An arginine supplies the only positive side chain at this site on cystatin-B, a protease inhibitor from Anguilla eels. The binder is a nanobody, numbered sequentially along its chain. All structures and binding effects described here are computed, not measured.

Target: MGHIVGYHCPFTCDPKHCAVSKFSLIIMPLCGGTGAPQDATPEVQKICDEIKSQSEEDAGKKFDDFKAKSFASQVVAGTNYFIKVHVGGDDYVHLCVHRPLPCANQPLKLLRQETGKLHHEPIGYF

Starting nanobody: EVQLVESGGGQVETGGSLRLSCQASGSISNGLQMAWFRQRPGKEREFVATIAMRDDTTTYGSSVKGRFTISRDNAKSTVYLQMNSLKPEDTAVYYCYAEQGALRSWGQGTQVTVSS

Co-folded model of the target and the binder:
Amino acid sequence: MGHIVGYHCPFTCDPKHCAVSKFSLIIMPLCGGTGAPQDATPEVQKICDEIKSQSEEDAGKKFDDFKAKSFASQVVAGTNYFIKVHVGGDDYVHLCVHRPLPCANQPLKLLRQETGKLHHEPIGYF
Amino acid sequence: EVQLVESGGGQVETGGSLRLSCQASGSISNGLQMAWFRQRPGKEREFVATIAMRDDTTTYGSSVKGRFTISRDNAKSTVYLQMNSLKPEDTAVYYCYAEQGALRSWGQGTQVTVSS
């Protein structure tokens, strides 16, 4: 079985949508609709700038660099962003950030973070 | 930037059906995600439905699940909302929503009015 069932998301999702290909096993639990990973944009960097203090508090350290590199997203009641962020040297963090709709007038929320990531590790859902 | 054009709104009796459509245009990438929201009188804008453009995974708001169906036409960058068993409380402005590169885009909205 090539599927990994370890991803959890705040919305109900079907982890079996990622099918085994003819020549490889591809496992991707999908939740609430998925987009392919993309290069970061200025808008994604604005999200990172806003969430930086929560990321530092959760990581227990300050980051001198906080540059978004890539992201993926899922539309829910708001949007969950999965962002790969360069924090200096060969050190990266992966963020899961919830952005509410503007009409909800609520701040961004850091849902999860993985620290100690490396340059070659792609952003994904976690 | 993505532009959105909704159509298909109108007036219908309780129990009736309408089909909304929304076509996206402009700078479209494979990361585009589309959804429907609505704003009922005196209420905040609320989520109705979304469909993943990559894998057809659908999600619905609880008040519309089982009555509304979202679908898409990838060749046209278009999503549809089939609304069945309409109730007066479904009266709202329905907005198409798109997100790409963390940039949010809204349509102008289309009025749906469900009469008793």

Each trial alters the best design so far, called the reference.

## Trial 1: position 59

T to D at position 59 replaces a CDR2 residue without lasting target contact. The variant is predicted to perform on par with the reference and is set aside. D59 also makes no steady contact, though binder E99 gains a salt bridge to target R99.

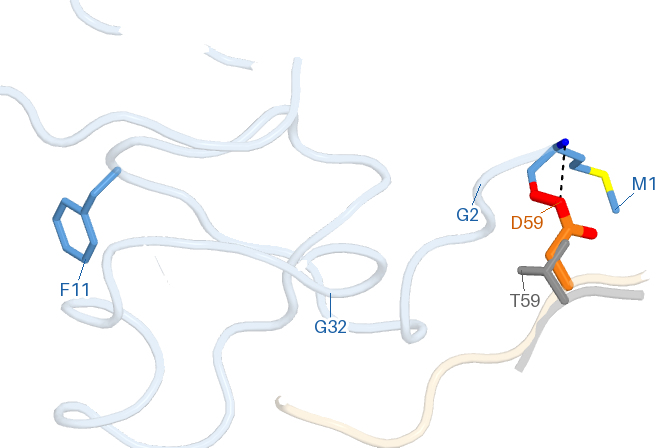
T to D at position 59 near target M1, G2, F11 and G32, with the old side chain gray, the new orange and the target blue. Throughout, dashed lines are the polar contacts of just the one model drawn; the text follows the consensus of the predictions, so the two can differ.

## Trial 2: positions 55 and 102

Consider D to R at position 55 with A to P at 102. In CDR2, D55 lacks steady contacts; in CDR3, A102 rests against target E43 and Y81, its backbone hydrogen-bonding to target R99. The pair worsens predicted binding and is dropped. No reliable pose emerges. Proline may disrupt the backbone bond, but neither replacement is tested alone.

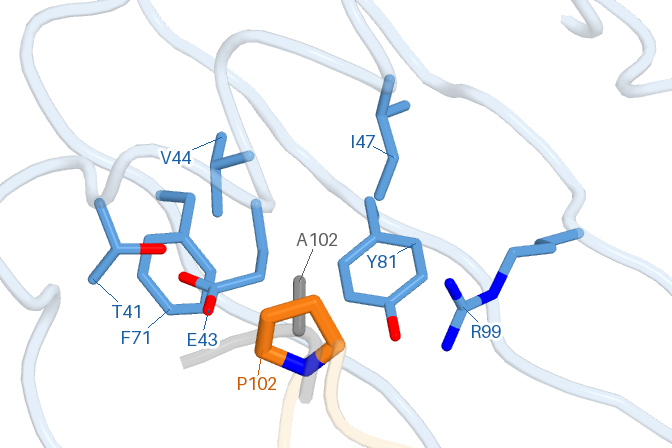
A to P at position 102, beside target E43, Y81 and R99.

## Trial 3: position 99

E to H at position 99 replaces a CDR3 residue hydrogen-bonded to target T79 and Y81. Modeling suggests a large loss of affinity, so E99 stays. The variant has no dependable pose; histidine probably cannot reproduce the carboxylate's bonds to these hydroxyls.

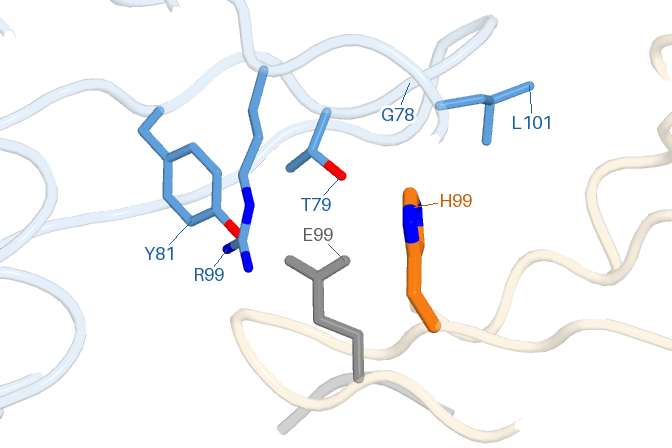
E to H at position 99, beside target T79, Y81 and R99.

## Trial 4: positions 30 and 97

N to D at position 30 accompanies Y to I at 97. CDR1's N30 grazes target A36, while CDR3's Y97 lies against target V75. Should both be adopted, the predicted hold weakens, so neither is kept. The pose is uncertain, and the two effects cannot be separated.

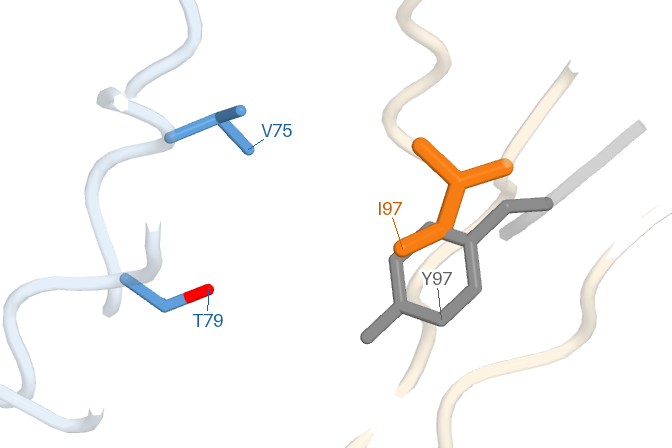
Y to I at position 97, near target V75 and T79.

## Trial 5: position 31

G to Q at position 31 enlarges a CDR1 residue that brushes target Q38. Predicted performance matches the reference, which stands. Q31 presses against Q38, but lost contacts, including binder Q33's bond to the backbone of target S73, may offset this.

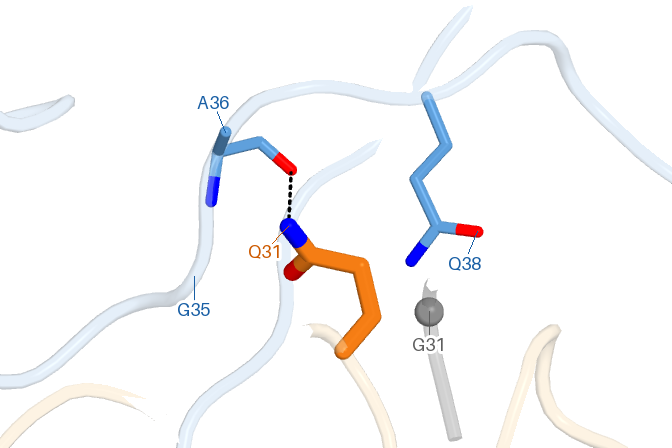
G to Q at position 31, near target G35, A36 and Q38.

## Trial 6: position 101

Consider G to T at position 101, where the CDR3 backbone hydrogen-bonds to target T41. This improves predicted binding and becomes the reference. T101 only skims target Q38, T41, E43 and F71, but the pose shifts. Binder Q33 trades target S73 for T79, and framework F37 and R45 reach target P102 and C103, respectively. The benefit plausibly comes from this reseating.

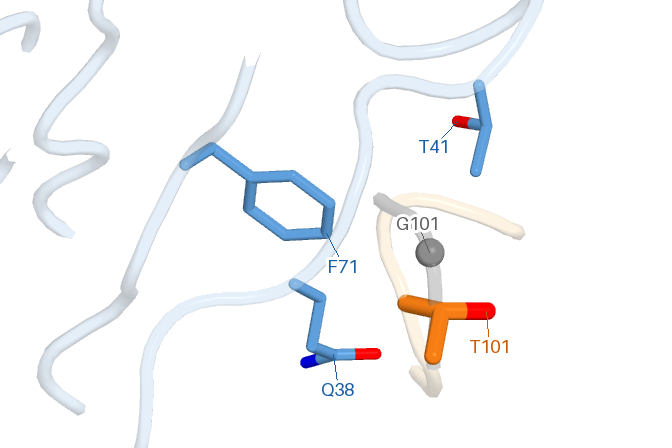
G to T at position 101, near target Q38, T41 and F71.

## Trial 7: positions 33 and 102

Q to I at position 33 accompanies A to L at 102. CDR1's Q33 touches target V75 and bonds to T79; binder A102 still meets target E43, Y81 and R99. Modeled affinity falls sharply, and both are discarded. No trustworthy pose results. Lost hydrogen bonding at 33 or crowding at 102 could be responsible.

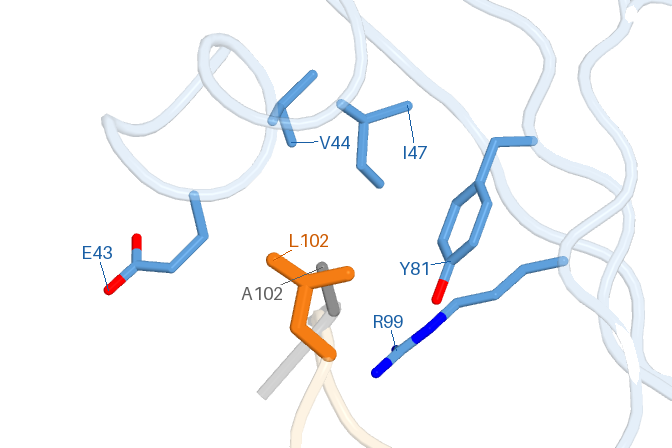
A to L at position 102, among target E43, V44, I47, Y81 and R99.

## Trial 8: positions 32 and 33

L to D at position 32 joins Q to R at 33, in CDR1. L32 leans on target S73, and Q33 contacts target V75 and T79. With both adopted, the target is expected to be held more tightly, making this the reference.

Binder D32 and R54 now hydrogen-bond to target S73. R33 keeps the T79 bond, adds one to the target's G78 backbone and lies against its L101. Both replacements seem to suit the polar groups here, though their shares are unknown.

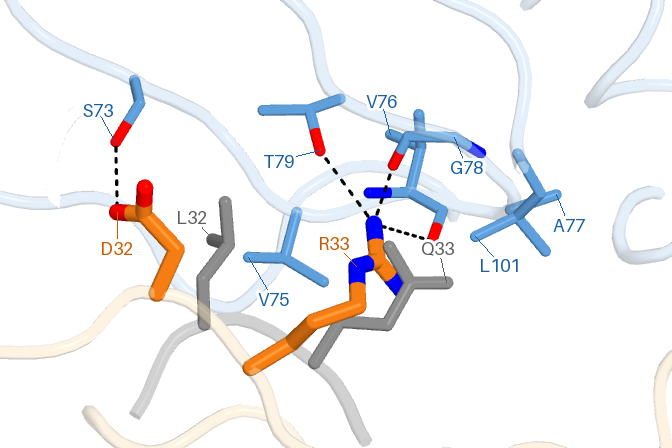
L to D at position 32 and Q to R at 33, near target S73, G78, T79 and L101.

## Trial 9: positions 103 and 104

L to Q at position 103 comes with R to Q at 104, in CDR3. L103 contacts target E43; R104 bonds to the target's P100 backbone and touches its P102 and like-charged R99. The variant is predicted to outperform the reference and succeeds it.

Q103 only grazes E43, while Q104 stays against target R99. Relief of charge repulsion may outweigh binder E99's lost bonds to target Y81 and R99, though neither replacement is isolated.

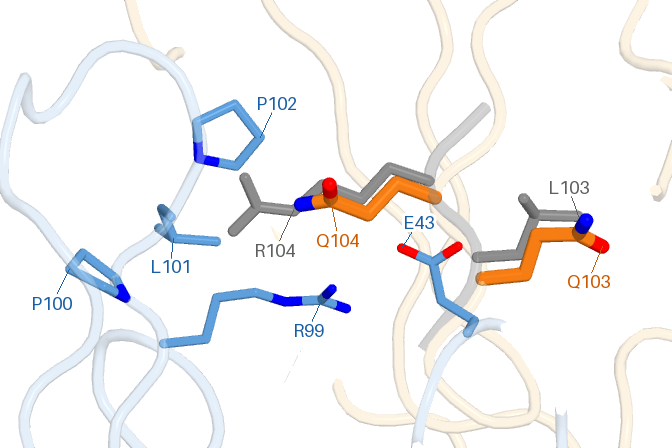
L to Q at position 103 and R to Q at 104, near target E43, R99 and P102.

## Trial 10: position 97

Consider Y to L at position 97, whose ring now rests on target P102. Predicted binding worsens greatly, so Y97 remains. No credible pose is found. Aromatic rings stack well on proline, and a smaller aliphatic side chain probably cannot substitute.

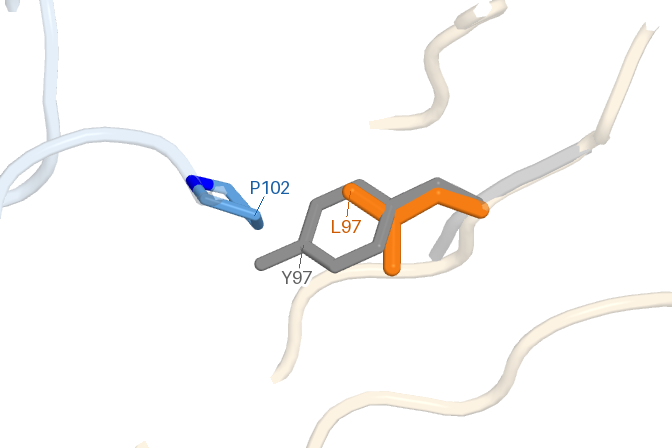
Y to L at position 97 near target P102, overlaid on the reference pose.

## Trial 11: position 56

D to G at position 56 removes a CDR2 side chain without persistent contacts. Modeling suggests affinity is retained, and the reference stands. Glycine likewise stays clear of the target, which probably explains the indifference.

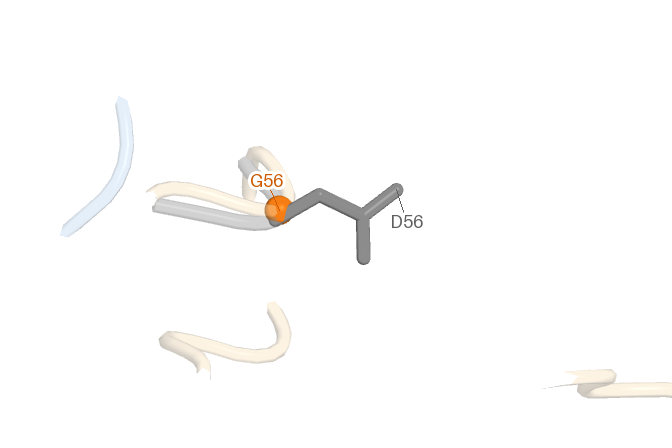
D to G at position 56, with no target residue close enough to draw.

## Trial 12: positions 33 and 104

R to M at position 33 joins Q to W at 104. R33 bonds to target T79 and the V76 and G78 backbone; Q104 touches target R99. Should both be adopted, the predicted hold becomes far weaker, so they are declined.

M33 contacts target V75 and L101 without those bonds. W104 spreads over target E43, I47 and R99, while binder T101 and A102 lose contacts. Added nonpolar surface apparently cannot repay these losses.

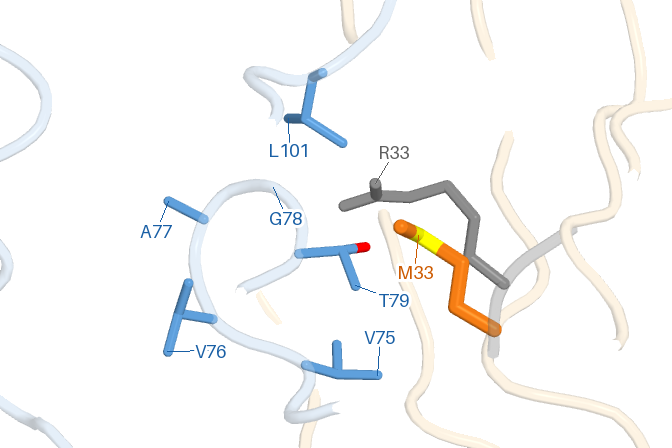
R to M at position 33, near target V75, V76, G78, T79 and L101.

## Trial 13: positions 33 and 97

R to E at position 33 and Y to A at 97 replace the partners of the target's V76–T79 turn and P102, respectively. The variant is predicted to perform far below the reference and is dropped. Its pose is unresolved. Either could contribute: glutamate cannot donate bonds to backbone carbonyls, and alanine lacks a ring.

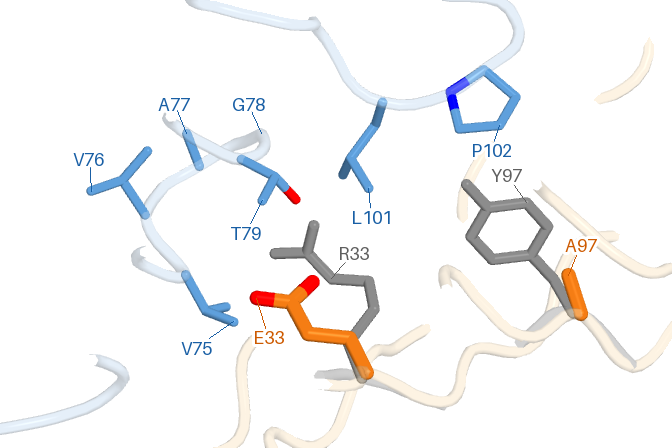
R to E at position 33 and Y to A at 97, overlaid on the reference pose near target V76, G78, T79 and P102.

## Trial 14: position 53

Consider M to I at position 53, a CDR2 residue with no stable target contact. Predicted binding is about unchanged, and M53 is retained. Isoleucine does not engage the target either.

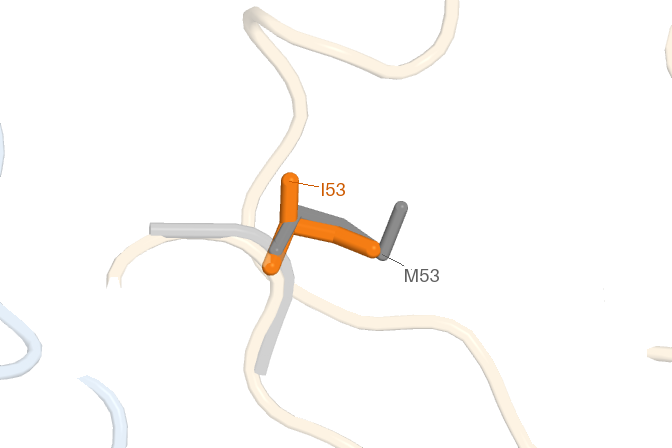
M to I at position 53, with no target residue within drawing range.

## Trial 15: position 54

R to M at position 54 replaces a CDR2 residue that follows the target's G33–G35 loop, bonding to the G33 and T34 backbone and to S73. Modeling suggests a steep loss of affinity, so R54 stays. Methionine still touches target G33 and T34, making the missing hydrogen bonds the likely cause.

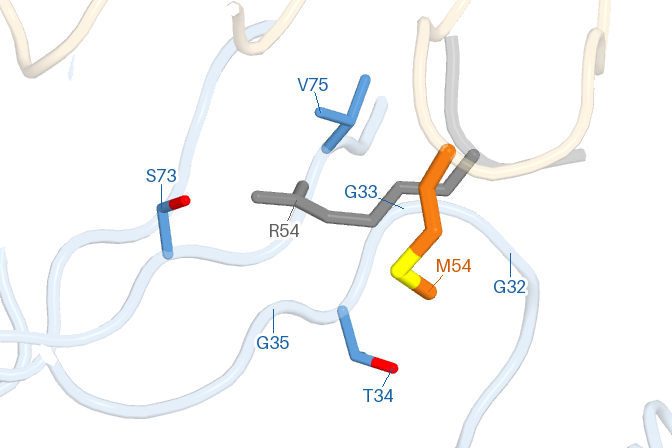
R to M at position 54, near target G33, T34, G35 and S73.

## What the target wants

The best design combines the replacements from trials 6, 8 and 9. It has a confidently modeled interface and is predicted to bind far better than the starting nanobody.

Final nanobody: EVQLVESGGGQVETGGSLRLSCQASGSISNGDRMAWFRQRPGKEREFVATIAMRDDTTTYGSSVKGRFTISRDNAKSTVYLQMNSLKPEDTAVYYCYAEQTAQQSWGQGTQVTVSS

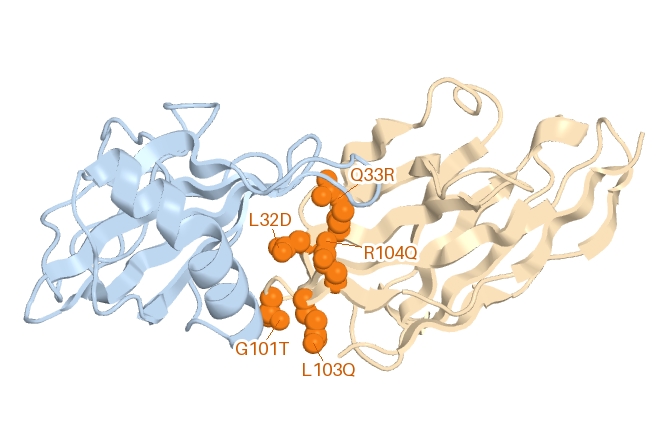
The final complex, target pale blue and binder pale orange, with changed side chains as orange spheres.

The predictions favor long hydrogen-bond donors at binder positions 33 and 54, where arginines reach the target's exposed loop backbone. They favor D32 facing target S73, E99 facing target T79, and an aromatic ring at 97 against target P102. Framework F37, R45, F47 and W106 cover the target's L101–C103 stretch.

In CDR3, they prefer threonine over glycine at 101 and, on evidence from paired replacements only, small alanine at 102 and neutral glutamines at 103 and 104. Positions 53, 56 and 59 appear tolerant. The predictions discourage trading the hydrogen-bonding residues for nonpolar ones, removing the ring at 97 and, more tentatively, placing positive charge beside target R99.